# Side-chain replacements in a nanobody against an MPN domain-containing protein

Target, an MPN domain-containing protein from Gammaproteobacteria (possibly a single domain of it): MNLLRPRIALLEYEVFMVVFLDSQHKVIAIEEMFRGSISSASVYPREVAKAVLMHNAVAVIFAHNHPSGQTDPSLADKDITHALMNALSLFDVRVLDHFIFGAGPTVSMAERGML

Starting binder, a 118-residue nanobody (VHH): QVQLQESGGGLVQAGGSLRLSCAASGTILYILWMGWYRQAPGKERELVAGIIGRSRTIYADSVKSRFTISRDNAKNTVYLQMNSLKPEDTAVYYCAALILSDRIREYWGQGTQVTVSS

Structure prediction before any mutation:
Amino acid sequence: MNLLRPRIALLEYEVFMVVFLDSQHKVIAIEEMFRGSISSASVYPREVAKAVLMHNAVAVIFAHNHPSGQTDPSLADKDITHALMNALSLFDVRVLDHFIFGAGPTVSMAERGML
Amino acid sequence: QVQLQESGGGLVQAGGSLRLSCAASGTILYILWMGWYRQAPGKERELVAGIIGRSRTIYADSVKSRFTISRDNAKNTVYLQMNSLKPEDTAVYYCAALILSDRIREYWGQGTQVTVSS
């Protein structure tokens, strides 16, 4: 049996990933941008905006894991997502979704109506 | 190891229809994005249609109302129903996907030729 385990879903700490997309929704880059507790105090919109401009991205997808395994979006997840959306709107960059991974079912915040 | 396999291309007369399929195989935890691009000779590859997550669709303006993208989540397969085909739809059609397995990666299929005769 060939066991492939997802590295981001099994981490004991949170990792915040950004997928940078061009105008055709092709992937420009995938970066792990922040580690540790993911919150408005640890995720910096200016650093995301700098990376967006560096890549000439017009859209992004966010992803992060919950080490607890539960994948329901927290209040902190909602707060940071909205802060990033507000910051990126200044550059006409769309946040297409925010995915939350863990041992439980993957959650799309957009499908939950939270964007 | 994740692979994308396209099928359903071919030769069809103008006004006709084709249905493309793209099956993702391998160790897959979640498909974040899956869609179709096309490239005609001498032109840049362009988005045709895509699905974000499980159900949110987007379309290029040039194919809106004629093409429909859908997804069978149980089979990790995306379909492109192409109706009212025009000669300008002639291209190699590529499946692409953004997939979580051991990490998040982008995958591309080999492409399938669609030729629309006048």
């Amino acid at each position: 049996m060939n066991l492939l385990r997802p590295r981001i879903a099994l981490l004991e700490y949170e990792v915040f990933m950004v997928v940078f997309l061009d105008s055709q929704h092709k992937v420009i880059a995938i970066e792990e941008m922040f580690r540790g507790s993911i919150s408005s105090a640890s995720v910096y919109p200016r650093e995301v905006a700098k990376a967006v401009l560096m890549h000439n991205a017009v859209a992004v997808i966010f992803a992060h894991n919950h080490p607890s395994g539960q994948t329901d979006p927290s209040l902190a997840d909602k707060d940071i997502t909205h802060a990033l959306m507000n910051a990126l709107s200044l550059f006409d960059v769309r946040v297409l979704d925010h995915f939350i991974f863990g041992a439980g079912p993957t959650v799309s915040m957009a499908e939950r109506g939270m964007l | 190891q994740v692979q994308l396999q396209e099928s359903g291309g071919g030769l069809v007369q103008a006004g006709g229809s084709l249905r493309l399929s793209c099956a993702a195989s391998g160790t897959i935890l979640y498909i974040l994005w899956m869609g179709w691009y096309r490239q005609a000779p001498g032109k840049e590859r362009e988005l045709v249609a895509g699905i974000i997550g499980r159900s949110r669709t987007i379309y290029a303006d040039s194919v809106k109302s004629r093409f429909t993208i859908s997804r069978d989540n149980a089979k990790n397969t995306v379909y492109l129903q192409m109706n009212s085909l025009k000669p300008e739809d002639t291209a190699v059609y590529y499946c692409a996907a953004l997939i979580l397995s051991d990490r998040i990666r982008e995958y591309w299929g080999q492409g399938t030729q669609v030729t629309v005769s006048s």

The site centered on a hydrophobic patch of target strand residues, including M17, V19, I30, I61, F99 and F101. Around it lay loops carrying R5 to A9, Q24 to V27, and L96 and D97, and a helix carrying A110 and E111. Numbering is sequential along each chain and follows no antibody scheme.

All structures and binding effects described here were computed, and none was measured. Each candidate was built on, and compared with, the best design at that point, called the reference.

## The helix edge and the CDR3 side

The first candidate carried S55W in CDR2 and was probably a much better binder than the starting design. Binder S55 had only grazed target E111, whereas the tryptophan lay against both A110 and E111, so the large ring may have helped by covering helix surface that serine could hardly reach. Binder R54 lost its backbone hydrogen bond to E111, while binder D102 gained a main-chain hydrogen bond with target I8. This candidate became the reference.

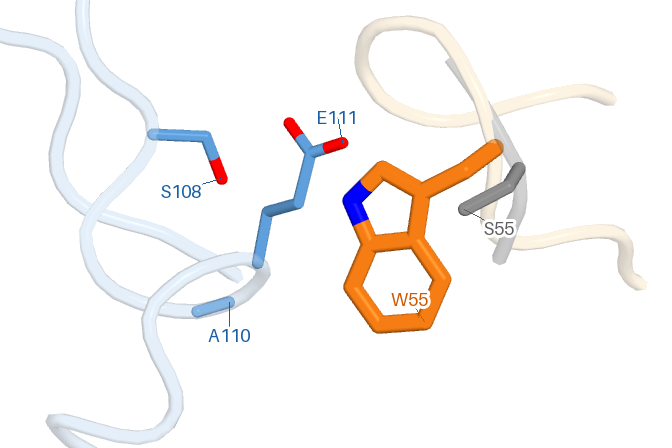
S55W near target S108, A110 and E111, with the old side chain in gray, the new one in orange and target residues in blue. Each close-up shows one of several predicted models, with close polar atoms joined by dashes; the text follows the consensus of the predictions, so the two can differ.

Following R54Y in CDR2 with L98M and E106L in CDR3, predicted binding was greatly reduced. In the reference, binder R54 formed a salt bridge with target E111, L98 rested on V19, and E106 lay against V27 and hydrogen-bonded to its backbone. Tyrosine cannot form that salt bridge, and a leucine side chain cannot hydrogen-bond. The candidate could not be placed reliably on the target, however, and the loss could not be traced to any one replacement.

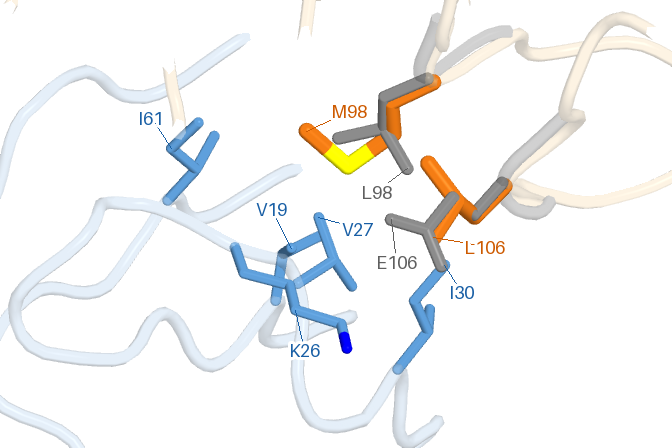
L98M and E106L near target V19, K26, V27, I30 and I61.

The complex formed with the binder bearing D102A, I104N and E106D, all in CDR3, was likely much looser than the reference complex. Binder I104 had sat among target M17, I30 and F101, a nonpolar setting poorly suited to asparagine. Aspartate shortened the side chain that had reached target V27, and alanine removed a charge from the residue whose backbone bonded to target I8. No dependable binding mode emerged, so these remained possible causes only.

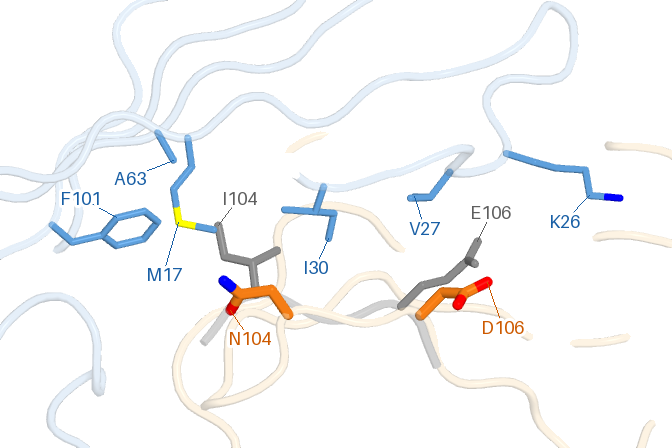
I104N and E106D near target M17, K26, V27, I30, A63 and F101.

## CDR1 and the aromatic patch

Applied together, L32F in CDR1, W55S in CDR2 and E106Q in CDR3 were predicted to be beneficial for binding. Binder L32 had touched target F99 and F101, while F32 met F99 alone. Q106 stayed against target V27 without the glutamate's hydrogen bond. The return to serine gave up the tryptophan's packing on the helix, but binder R54 regained its backbone bond to E111 and R56 gained a salt bridge with target D97. Binder W33 lost contact with target H25.

This candidate became the reference. It differed from the starting design only by L32F and E106Q, so that pair accounted for the predicted gain over the start, although their separate shares were unknown.

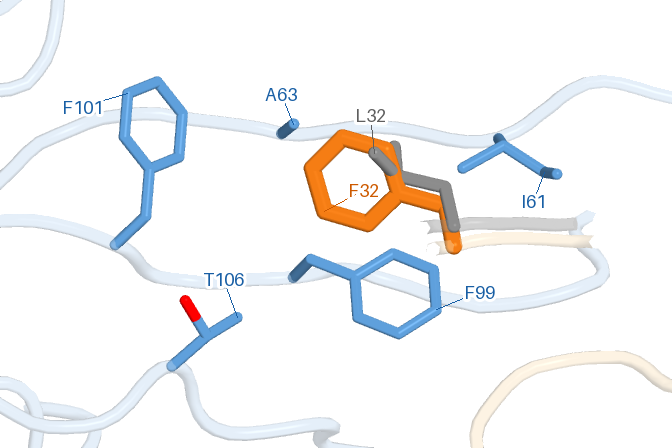
L32F near target I61, A63, F99, F101 and T106.

When Y30F in CDR1 was set against the reference, the predicted advantage went to the reference by a wide margin. Binder Y30 had lain against target F99 and T106, and phenylalanine kept both and added F101. Elsewhere, binder L29 reached target P6 and F32 reached F101, but CDR3 lost the D102 bond to target I8 and the I104 contact with M17. No hydrogen bond had been seen for the tyrosine hydroxyl, so its removal may have acted indirectly, by shifting how the loops were seated.

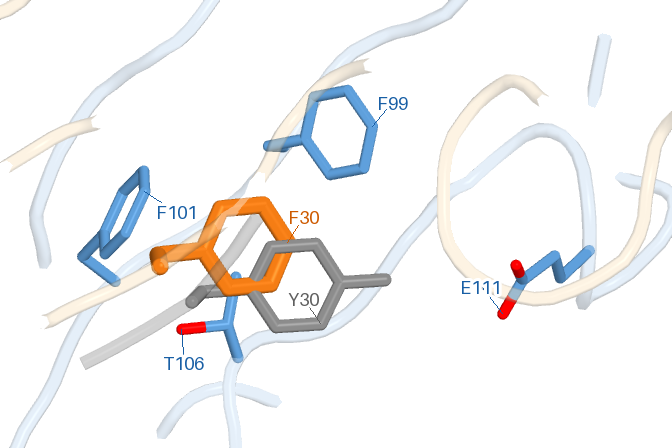
Y30F near target F99, F101, T106 and E111.

## CDR2 and the flanking target loops

It seemed from the prediction that I52A in CDR2 was strongly unfavorable to binding. Binder I52 had made a hydrophobic contact with target L96, and the alanine candidate found no credible position on the target. A methyl group was probably too small to fill the space left by isoleucine.

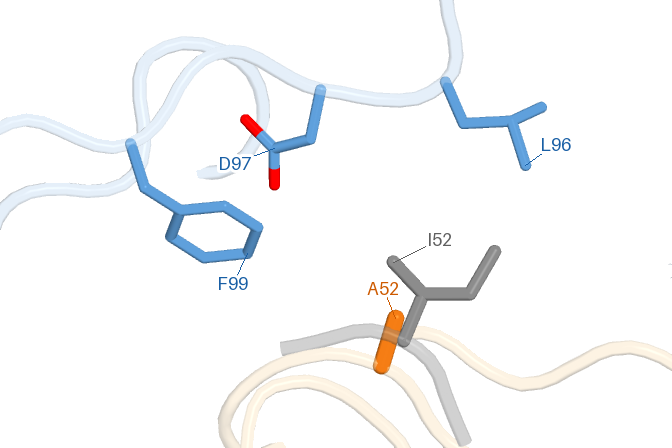
I52A near target L96, D97 and F99.

The next candidate, S101N in CDR3, was probably a neutral change for binding. Binder S101 had no persistent contact with the target, and asparagine only brushed target P6 and R7. Exchanging small polar residues at the rim apparently mattered little, and the reference was retained.

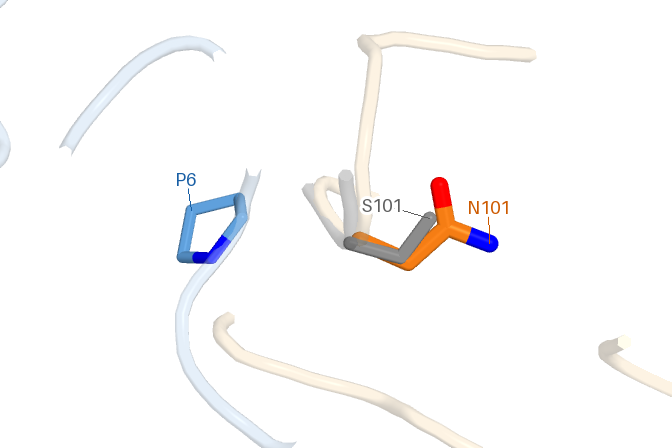
S101N near target P6.

Following R56H in CDR2, modelled binding fell sharply. Binder R56 had hydrogen-bonded to the backbone of target L96, formed a salt bridge with D97 and rested against A110. Histidine is shorter and mostly uncharged at neutral pH, so it probably could not reproduce this arrangement. The candidate's placement on the target was left unresolved.

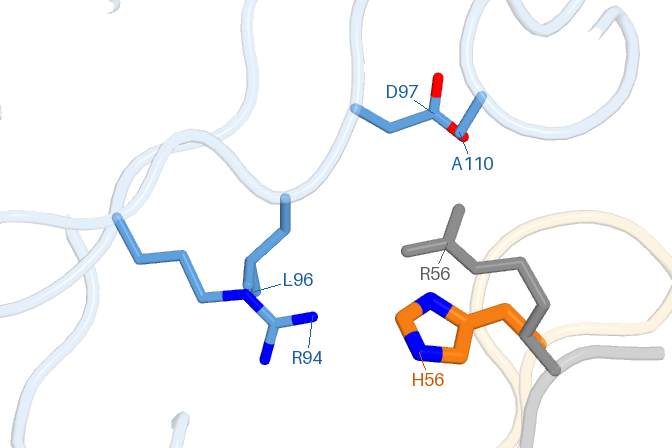
R56H near target R94, L96, D97 and A110.

## The strand surface and its borders

The complex bearing F32V in CDR1 was predicted to be far looser than the reference complex. Valine kept the contact with target F99 and added I61, while binder L98 reached target V27 and I104 reached V19. Binder R103 and R105 also no longer lay close to the like-charged target R5. These apparently helpful changes did not explain the outcome. One possibility was that a small, branched side chain filled the space beside F99 less well than phenylalanine.

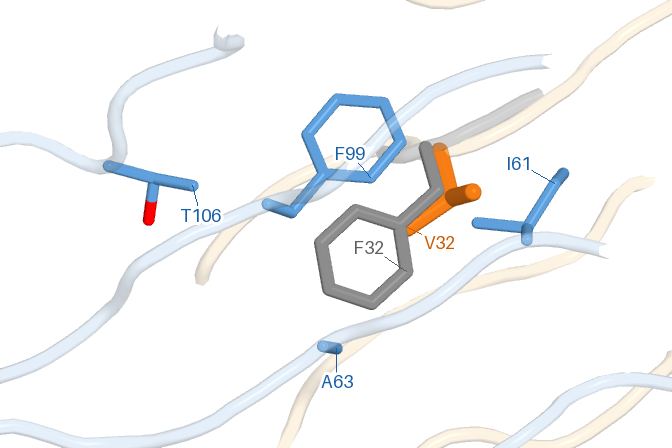
F32V near target I61, A63, F99 and T106.

Applied to the reference, I58Y in CDR2 was predicted to be detrimental to binding. Both isoleucine and tyrosine lay against target H25, and the candidate added contacts from binder L47 to H25 and from R54 to target E111. The contacts offered no clear reason for the decline, though the larger ring may have fitted less comfortably.

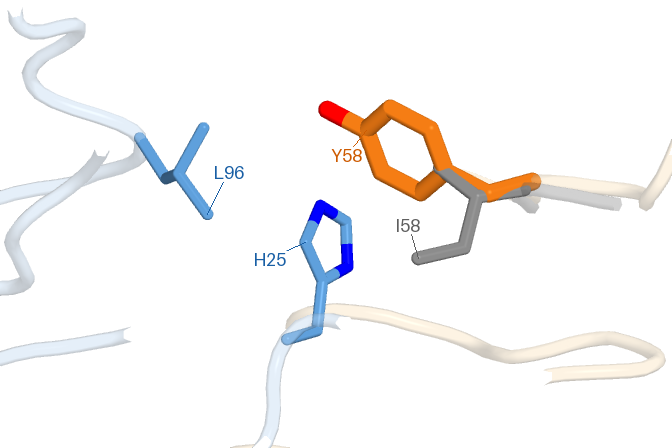
I58Y near target H25 and L96.

Between the reference and a candidate with T27V in CDR1, G53D in CDR2 and Q106H in CDR3, predicted binding heavily favored the reference. Binder T27 had been in marginal contact with target R7, and G53 with F99 and E111, while Q106 lay against V27. Aspartate at 53 may have crowded F99 or repelled E111. With no reliable model of the complex, the individual effects could not be separated.

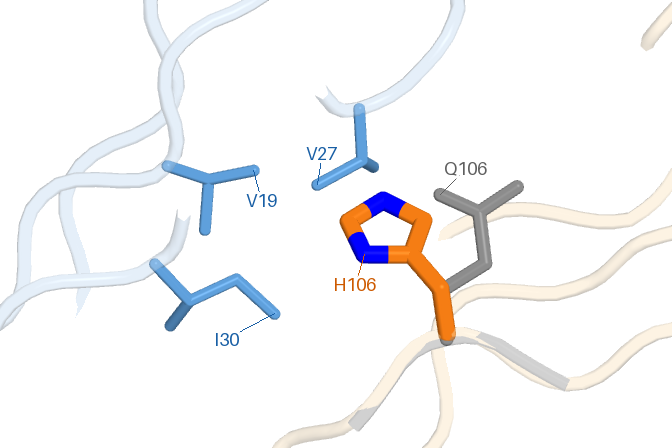
Q106H near target V19, V27 and I30, with the candidate superimposed on the reference's pose.

## CDR3 and the charged rim

L98T in CDR3 appeared, in the prediction, to be highly unfavorable to binding. Binder L98 had rested on target V19. The threonine candidate bound in a different orientation, with T98 against target F101 and T106 and hydrogen-bonded to the latter. That bond belonged to a rearranged complex, which suggested that the smaller, more polar residue could not maintain the original fit at V19.

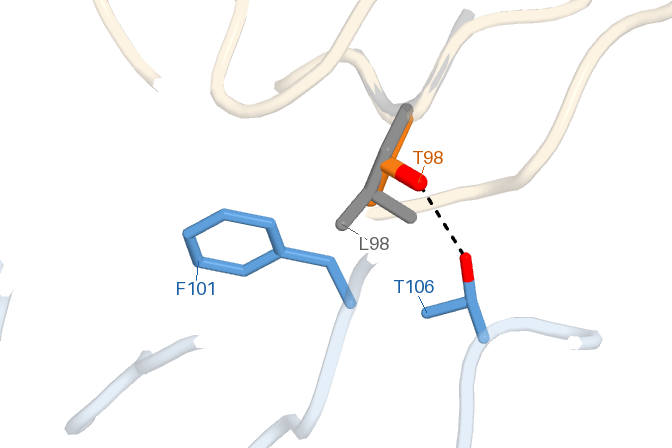
L98T near target F101 and T106, with the reference binder superimposed on the candidate's pose.

A candidate combining F32V in CDR1 with L98Q and D102Y in CDR3 was probably a much worse binder. It altered the binder residues that met target F99 and V19 and removed the charge of D102, which paired with target R5. No trustworthy arrangement of the complex was obtained. F32V alone had already caused a large predicted loss, so little could be concluded about the other two.

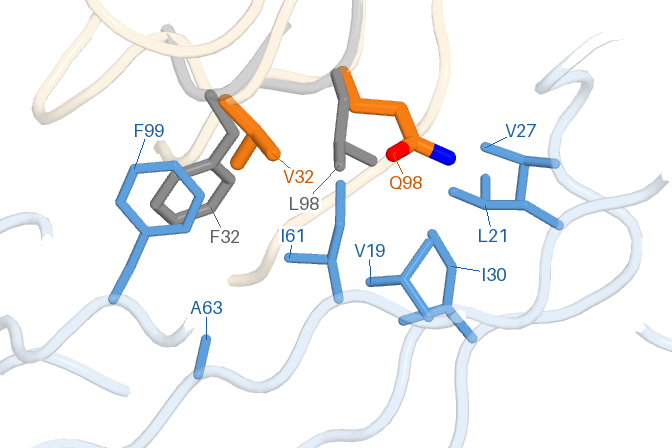
L98Q and F32V near target V19, L21, V27, I30, I61, A63 and F99, with the candidate superimposed on the reference's pose.

Following R56F in CDR2, binding was expected to be much weaker. Phenylalanine offered bulk but could neither donate a hydrogen bond to the backbone of target L96 nor pair with D97. As with histidine, the binder had no well-defined position, supporting the inference that this spot called for arginine's reach and positive charge.

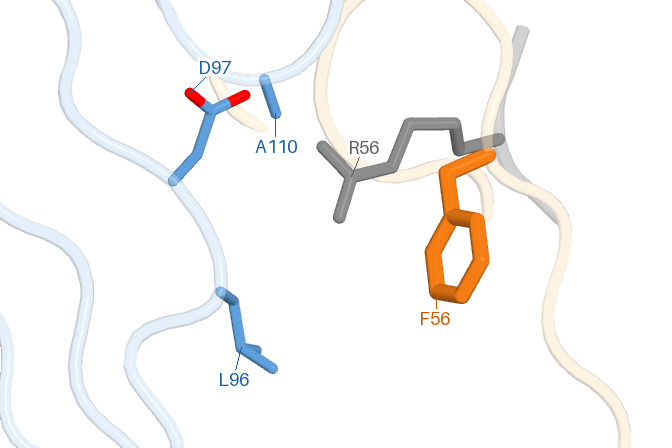
R56F near target L96, D97 and A110, with the candidate superimposed on the reference's pose.

The complex formed by the binder bearing D102N in CDR3 was likely looser than the reference complex. Asparagine preserved the main-chain hydrogen bond with target I8 but lost the salt bridge to R5. Because the two side chains are nearly the same shape, the missing negative charge was the most plausible cause.

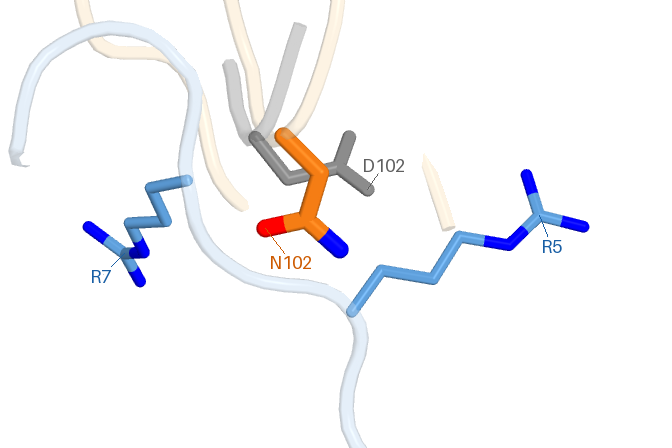
D102N near target R5 and R7.

Applied jointly, Y30H in CDR1, R54K in CDR2 and D102Y in CDR3 were predicted to be very detrimental to binding. Binder H30 kept target T106 but lost F99, while K54 retained the backbone bond to E111 and also lay against it. Y102 only skimmed target R7, having lost both the R5 salt bridge and the I8 bond. New contacts from binder L29 to target R5 and P6, and from L100 to P6, apparently did not compensate. The losses at 30 and 102 were both plausible contributors.

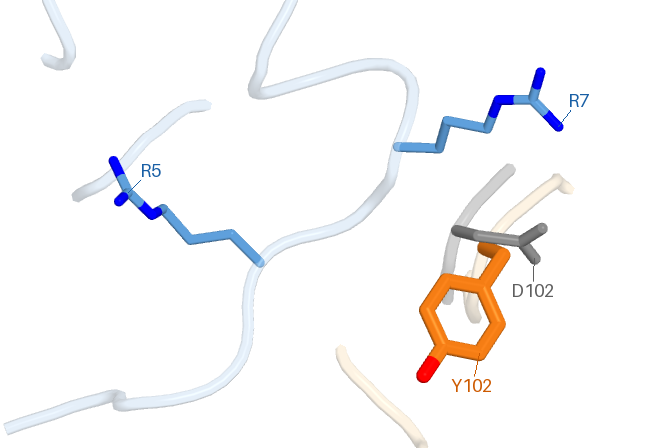
D102Y near target R5 and R7.

## CDR1 beside target I61

When W33M in CDR1 was compared with the reference, the predicted advantage went to the candidate. Binder W33 had no consistent target contact in the reference, whereas methionine settled against target I61. Its flexible, nonpolar chain probably reached a hydrophobic surface that the rigid indole could not. This candidate became the reference.

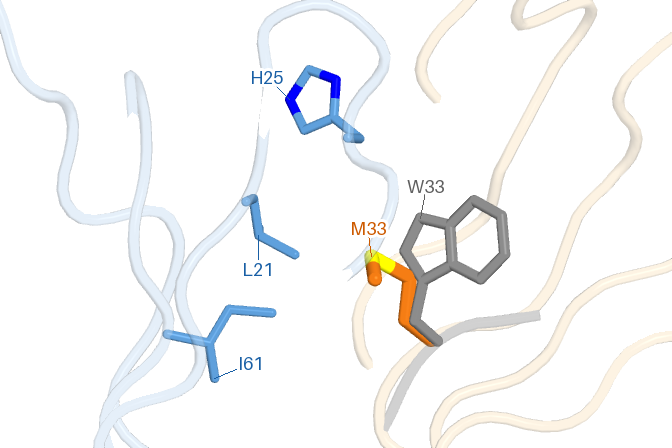
W33M near target L21, H25 and I61.

## The interface as a whole

The best design carried L32F, W33M and E106Q. It was predicted to bind far better than the starting design, and its interface was modelled with confidence.

Final sequence: QVQLQESGGGLVQAGGSLRLSCAASGTILYIFMMGWYRQAPGKERELVAGIIGRSRTIYADSVKSRFTISRDNAKNTVYLQMNSLKPEDTAVYYCAALILSDRIRQYWGQGTQVTVSS

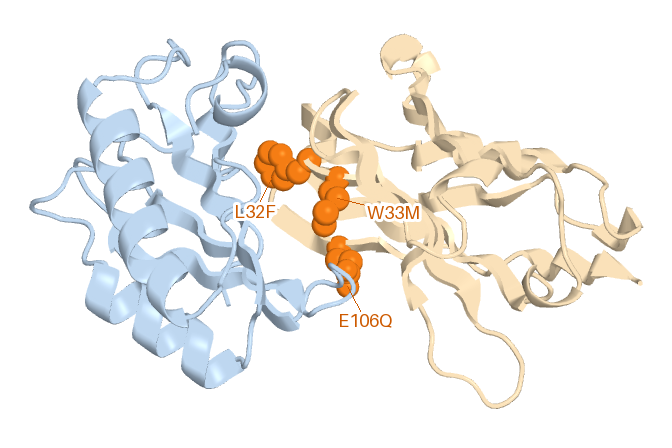
The final complex, with the target in pale blue, the binder in pale orange and side chains that differ from the start as orange spheres.

Across the hydrophobic center, the predictions favored tyrosine at binder position 30 and phenylalanine at 32 against target F99, methionine at 33 against I61, leucine at 98 against V19, and isoleucine at 52 against L96. Binder L100 on target F101 and I104 on M17 and I30 completed this surface, though neither was varied alone.

At the edges, they favored arginine at binder position 56, by target L96 and D97, and aspartate at 102, by R5 and I8. Both salt bridges appeared in earlier models but not in the final one, where the hydrogen bonds to the L96 and I8 backbones remained. Binder R54 paired with target E111, and Q106 hydrogen-bonded to the V27 backbone. Framework residues Y37, L47 and W108, never varied, held the target loop from Q24 to K26. Position 101 tolerated asparagine, and tryptophan at 55 helped the starting design but was not needed in the best one.

The predictions argued against smaller side chains at binder positions 32, 52 and 98, removal of the hydroxyl at 30, tyrosine at 58, and loss of charge at 56 or 102. Added contacts alone were a poor guide, since several candidates gained them and were still predicted to bind less well.